# Shaping a nanobody against YgiN

The target is the quinol monooxygenase YgiN from Fodinibius, possibly a single domain of the full protein. The site in question combines a helical surface with neighboring loops and a few strand residues.

Target sequence: MKNSDLVIMTTAEAKPGKQKTVQQALRDVAKAARSQSGCIEYNVFRSAENPAVTVNFERWGSKEERDTFLASEDVKKFASAVSDGFVESPQPVSYEILEEA

Starting nanobody (VHH): QLQLQESGPGLVKPSETLSLTCTVSGGSVNGLYLYWGWIRQPPGKGLEWIGHIYNNDYTEYEPSLENRVTISVDTSKNQFSLKLSSVTAADTAVYYCARGWTADYYDHRGQGTLVTVSS

This is the structural model for those sequences.
Amino acid sequence: MKNSDLVIMTTAEAKPGKQKTVQQALRDVAKAARSQSGCIEYNVFRSAENPAVTVNFERWGSKEERDTFLASEDVKKFASAVSDGFVESPQPVSYEILEEA
Amino acid sequence: QLQLQESGPGLVKPSETLSLTCTVSGGSVNGLYLYWGWIRQPPGKGLEWIGHIYNNDYTEYEPSLENRVTISVDTSKNQFSLKLSSVTAADTAVYYCARGWTADYYDHRGQGTLVTVSS
Repeated sequence: MKNSDLVIMTTAEAKPGKQKTVQQALRDVAKAARSQSGCIEYNVFRSAENPAVTVNFERWGSKEERDTFLASEDVKKFASAVSDGFVESPQPVSYEILEEA
Repeated sequence: QLQLQESGPGLVKPSETLSLTCTVSGGSVNGLYLYWGWIRQPPGKGLEWIGHIYNNDYTEYEPSLENRVTISVDTSKNQFSLKLSSVTAADTAVYYCARGWTADYYDHRGQGTLVTVSS
């Protein structure tokens, strides 16, 4: 993992009754992301303590490559399919690798 | 509960720039998969889509307005804005800010603010 990589973690929570639909869409987005040349890593984890909660871990070569993916028709279709199925819109948070230089 | 509130000058002179701000409460403008849009209704006419910003980054504008419109986000204030340059009397309208999960449908809309373009 390079210090110059873009690292994003995004927590999402599905509304009651929406977990299956929302979490399948998140897995489908992950599959689509992994086919992009700029995507180094894209994993979806579900909380063992609260199965309505997931975390996406993303690693990209650049912000521009991630932004292009987010605007793609694949992502727009997933957003449309899961509209209002989140408790709150997922908030992406950027991270830096905590390693010695 | 998500609420949207437009603010800005109600009177703008021809050739100047119309500038409006939408303040978002009960939600975050920085959320994924959301479209933050502007629409308007000229007197006696239907609603017209102006444009939107998607995922805080990608803008799409009505083609006839594209060269005059800028939509942007200020995450620190939880706001998004509209700038429409070189206005004429044809730009007089009630302006609404809006949010949606798709490009074609807004599920929340502000109350609207009248902007008059006049000398």

All structures here are modeled, so read every binding effect as a prediction rather than a measurement. Residues are numbered sequentially along each chain, without an antibody numbering scheme. Swaps are always in the nanobody, and each round builds on the best design so far, the current lead.

## CDR2 position 54 and CDR1 position 35

Is the Y54F variant worse at binding than the starting design? No, it is predicted to be better, and it becomes the current lead. The start has no reliable placement on the target, whereas the variant settles with F54 against target V75, K76 and A79. Phenylalanine is tyrosine without the hydroxyl, so this largely nonpolar patch plausibly prefers a ring with no polar group to bury.

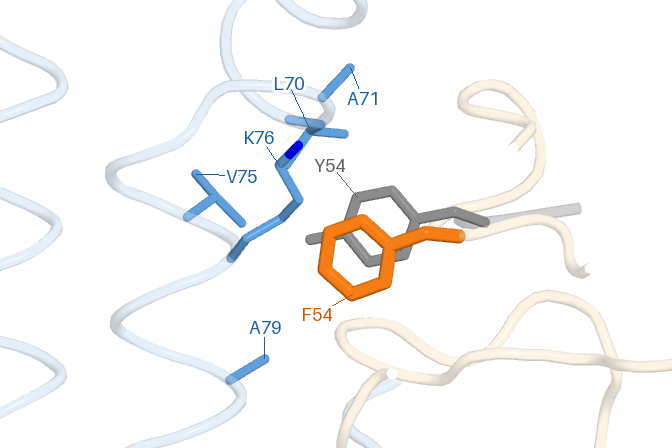
Y54F near target L70, A71, V75, K76 and A79, with the old side chain in gray, the new one in orange and target residues in blue. Here and below, any dashes link polar atoms that lie close in one sampled model; the discussion ignores those that don't recur across predictions.

Is Y35A a good idea or a bad one? A bad one: predicted binding drops, and the swap is left behind. The nanobody's Y35 only grazes target K76, yet with alanine the binding mode becomes uncertain. So faint a contact hardly explains the loss, and the ring may instead support the nanobody's own loops.

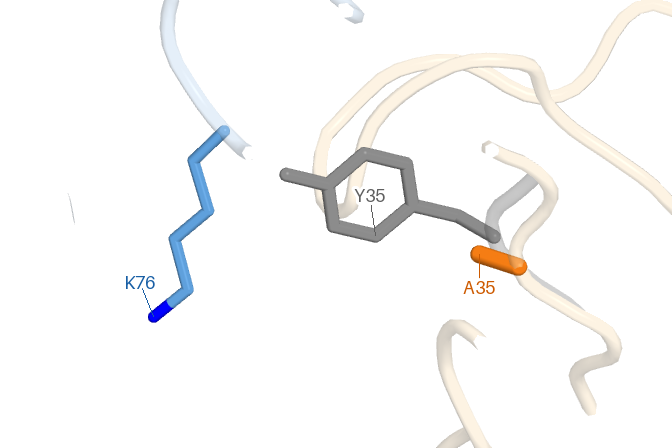
Y35A beside target K76.

Would you agree that Y35P makes a better binder than the current lead? The prediction disagrees: it is far worse. The light touch on target K76 again gives way to an uncertain placement. Proline removes the ring, as alanine does, but also restricts the backbone and lacks an amide hydrogen, which may explain the larger penalty.

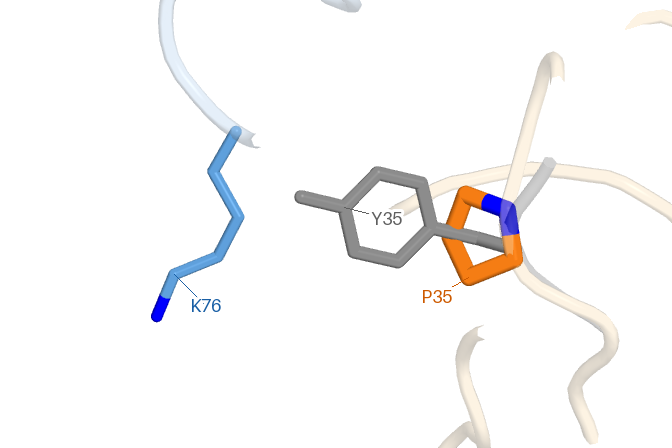
Y35P overlaid on the earlier design's pose, next to target K76.

## Around the target's loops

Is W101I positive, negative or neutral for affinity? Most likely negative, by the prediction. In CDR3, W101 spreads across target S83, D84, F86 and S89, while isoleucine reaches only D84. A compact, branched side chain probably covers this loop less well than a flat ring. The lead keeps W101.

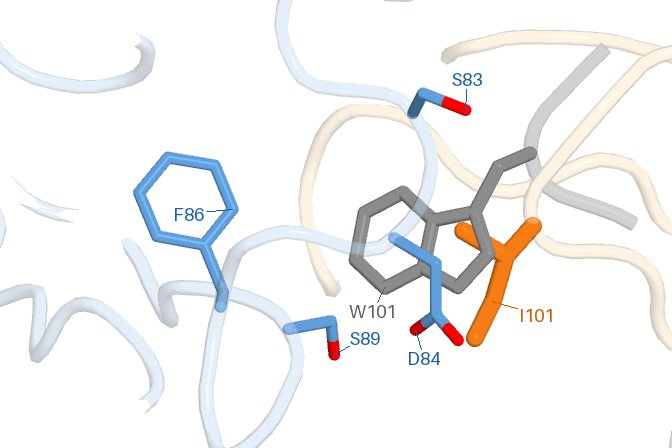
W101I with target S83, D84, F86 and S89.

Which way does binding move with G31D/D57F? Downward in the model, so neither swap is kept. In the lead, G31 skims target S89, P90 and Q91, and D57 just reaches target D67. The variant has no dependable docking arrangement. A charge in place of a flexible glycine could be responsible, as could the bulky new ring, and this round cannot separate them.

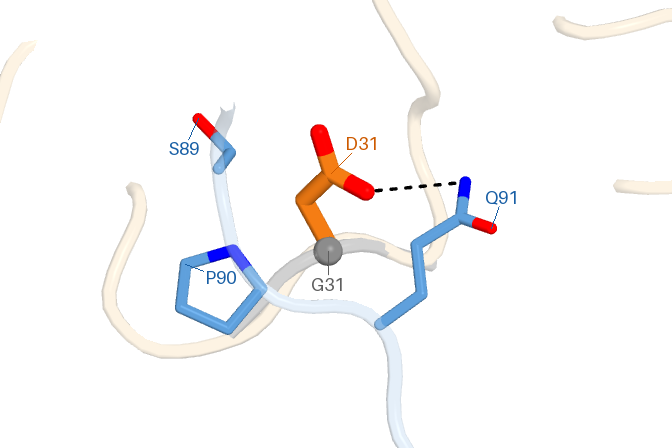
G31D near target S89, P90 and Q91.

## The CDR2 flank and CDR3

Does Y58A bind worse than the current lead? No, it is predicted to bind better, and it is carried forward. Y58 rests on target A71 and K76, and alanine retains only A71. Elsewhere, though, the backbone of nanobody L32 gains a hydrogen bond to target S89, and nanobody N55 comes to lie against target L70. Removing bulk seems to let the surrounding loops seat more closely.

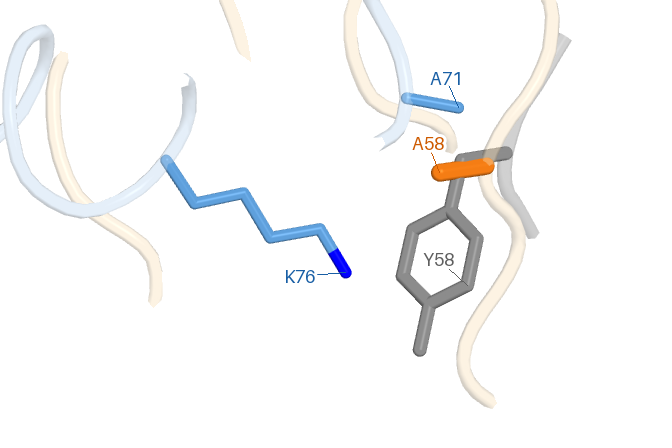
Y58A beside target A71 and K76.

How about D57V/W101Y, good idea or bad? A very good one: predicted affinity rises sharply, and both swaps join the lead. Where D57 leans on target A71 alone, valine meets D67, L70 and A71. Y101 holds on to target S83 and D84 but gives up tryptophan's reach to F86 and S89. The hydrogen bond from nanobody L32 to target S89 also disappears.

Valine offers a tempting explanation, since it removes a negative charge near target D67 and brings a nonpolar surface to L70. With neither swap tested alone, however, the credit belongs to the pair.

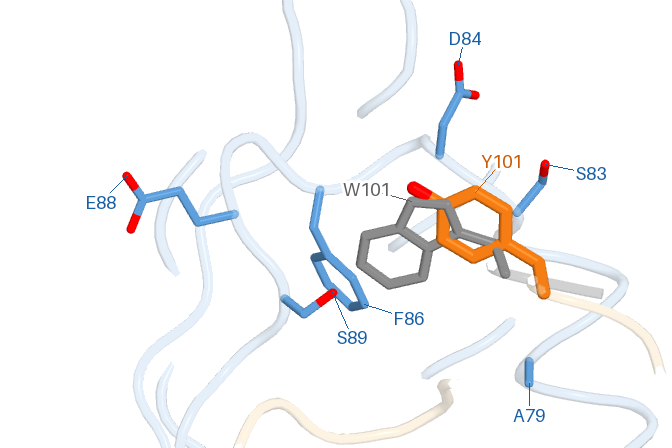
W101Y among target A79, S83, D84, F86, E88 and S89.

Is it fair to claim that Y106F improves binding? No, the two designs are predicted to be about equal, and Y106 stays. Neither ring at this CDR3 position makes lasting contact with the target, so the hydroxyl presumably matters little to the interface.

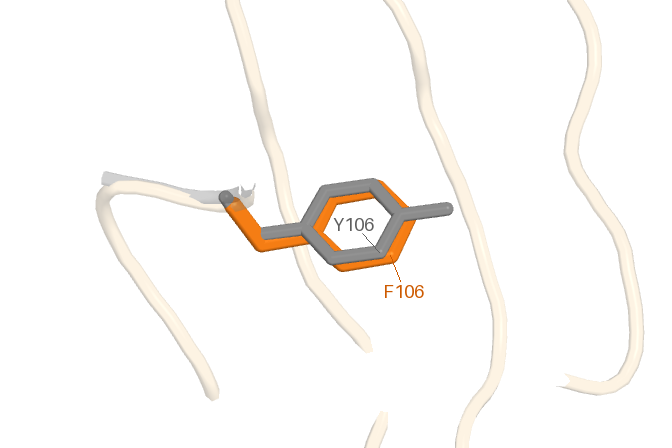
Y106F, with no target residue close enough to draw.

## Along the helical face

Does F54S count as a plus, a minus or no change? Most likely a minus for predicted affinity. F54 sits on target V75, K76 and A79, while serine finds no consistent partner. The effect spreads: nanobody Y33 loses target A79, which nanobody Y35 picks up, and nanobody V57 loses target A71. A small polar residue apparently cannot fill the ring's place, and F54 is retained.

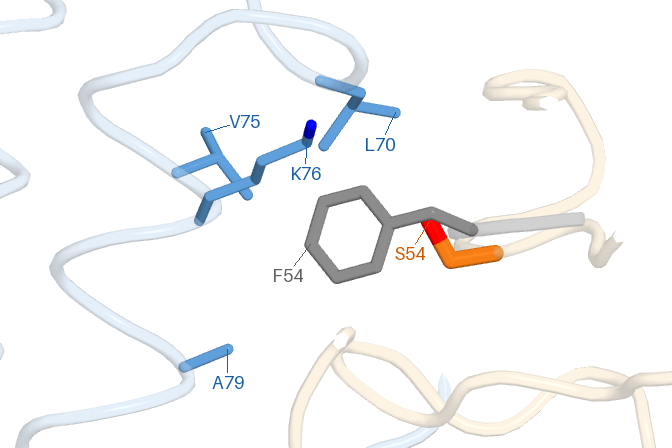
F54S facing target L70, V75, K76 and A79.

In which direction does T102L shift binding? Downward, according to the model, so threonine stays. Both side chains lie against target S80, leaving the loss unexplained by the contacts. Leucine may simply be too large or too greasy beside that small polar residue.

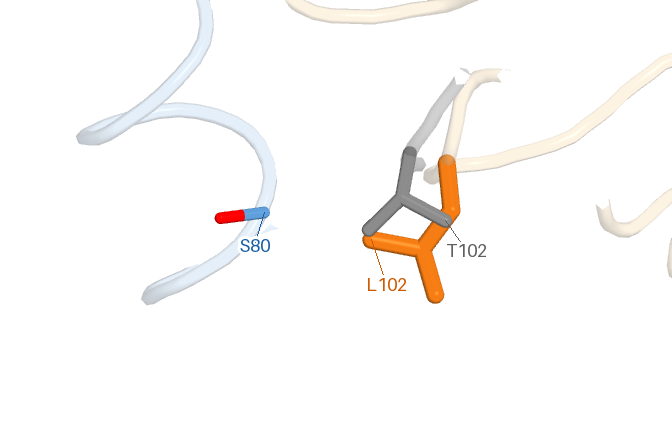
T102L next to target S80.

Is Y33M/N55V a weaker binder than the current lead? Yes, it is predicted to be much weaker. Y33 spans helix and loop, touching target V75, F78, A79, F86 and P90. Methionine keeps F78 and A79 and adds V82, but loses the rest. Valine at 55 still touches target L70, but cannot make asparagine's hydrogen bond to that residue's backbone.

Nanobody V57 also slips off target L70, and nanobody T102 off target S80. The missing ring, the missing hydrogen bond or both could be to blame.

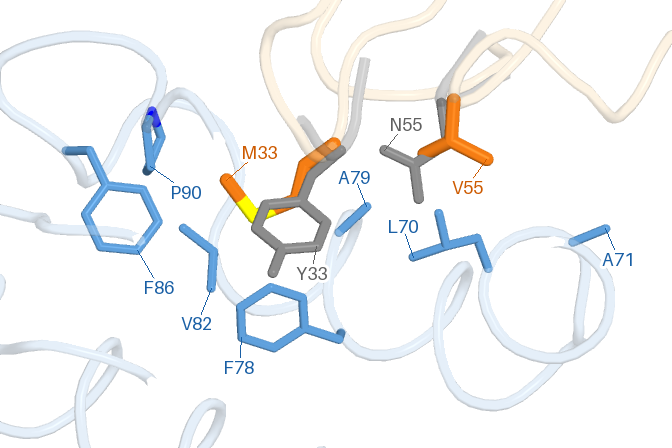
Y33M/N55V with target L70, A71, F78, A79, V82, F86 and P90.

Is Y33F/F54I a good move or a bad one? A bad one, with a steep fall in predicted binding. F33 keeps target A79, F86 and P90 and adds V82, but lets go of V75 and F78. I54 holds only target K76, losing V75 and A79, and nanobody N55 no longer rests on target L70. Both replacements are hydrophobic, which suggests that shape matters here as well as greasiness, though their separate costs are unknown.

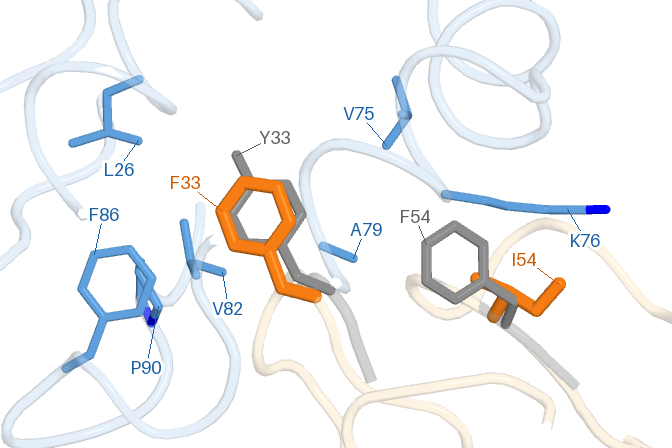
Y33F/F54I among target L26, V75, K76, A79, V82, F86 and P90.

Suppose someone says F54D/N55D beats the current lead: should you agree? No, its computed binding is far worse. In the lead, F54 covers target V75, K76 and A79 while N55 bonds to the backbone of target L70. With the aspartates, no convincing complex emerges. Burying charges on this patch is probably costly, and a charged aspartate side chain cannot donate a hydrogen bond as asparagine can.

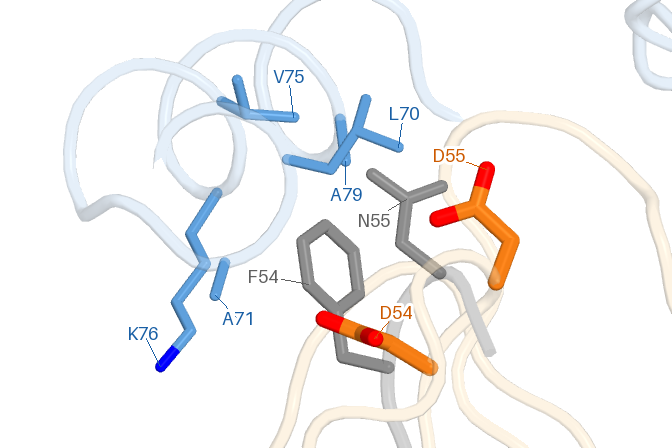
F54D/N55D overlaid on the earlier design's pose, with target L70, A71, V75, K76 and A79.

## Across the three CDRs

Would you rate Y101P as positive, negative or neutral? Negative, most likely, for modeled affinity. Tyrosine lies against target S83 and D84, whereas proline only brushes A79 and D84. Losing the ring's surface is a likely cause, and proline may also bend CDR3. The lead is unchanged.

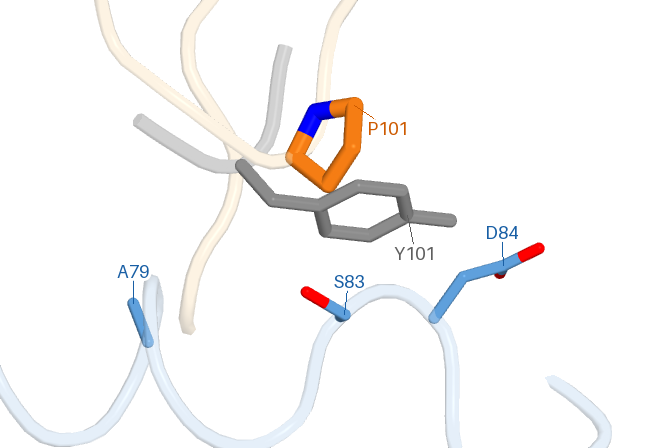
Y101P near target A79, S83 and D84.

Does V57Y send binding up or down? Down, in the prediction, so valine stays. Tyrosine preserves the contacts with target D67 and A71 but misses L70. A short, branched side chain seems to fit this stretch of helix better than a long aromatic one.

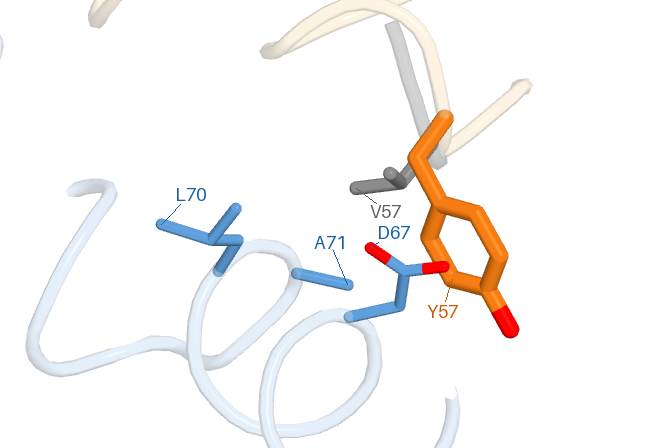
V57Y beside target D67, L70 and A71.

Does N30H/F54E fall short of the current lead? Yes, predicted binding is far worse. Nanobody N30 only skirts target P90, Q91 and P92, while F54 lies against target V75, K76 and A79, and the variant cannot be placed with confidence. A charge at 54 is the likelier culprit given the other swaps there, but histidine may contribute.

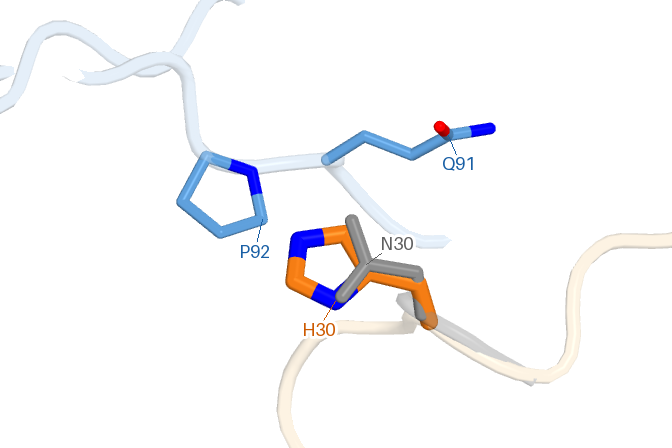
N30H overlaid on the earlier design's pose, near target Q91 and P92.

## What YgiN wants from a binder

The best design overall carries Y54F/D57V/Y58A/W101Y. It has a confidently modeled interface and is predicted to bind far better than the start.

Its sequence: QLQLQESGPGLVKPSETLSLTCTVSGGSVNGLYLYWGWIRQPPGKGLEWIGHIFNNVATEYEPSLENRVTISVDTSKNQFSLKLSSVTAADTAVYYCARGYTADYYDHRGQGTLVTVSS

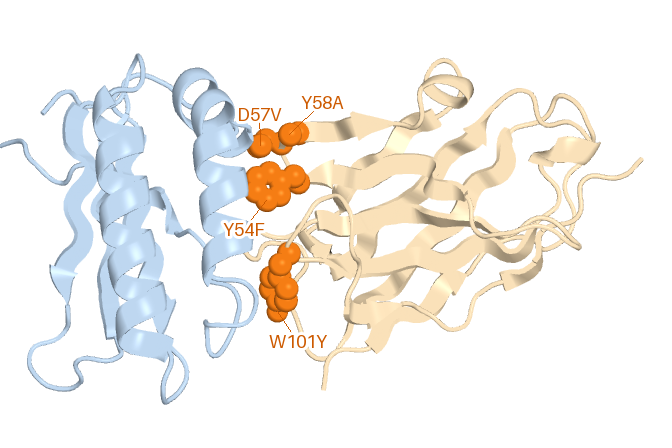
The whole final complex, with the target in pale blue, the nanobody in pale orange and side chains that differ from the start as orange spheres.

The predictions favor an aromatic core: tyrosine at nanobody position 33, reaching from target V75, F78 and A79 to F86 and P90, and phenylalanine at 54, over target V75, K76 and A79. Beside it, they favor compact residues facing target D67, L70 and A71, with asparagine at 55 for its hydrogen bond, valine at 57 and alanine at 58. In CDR3, they favor a ring at 101 against target S83 and D84, and threonine at 102 against target S80. The evidence for 33 and 55 comes only from paired swaps.

Other modeled contacts go untested. Nanobody L32 forms a backbone-to-backbone hydrogen bond with target P90 and touches P92, nanobody L34 meets target S89, and nanobody E60 forms a salt bridge with target K76.

The predictions argue against small polar or acidic residues at 54, bulky rings at 57 and 58, leucine at 102, isoleucine or proline at 101, and alanine or proline in place of Y35, however little that tyrosine touches the target.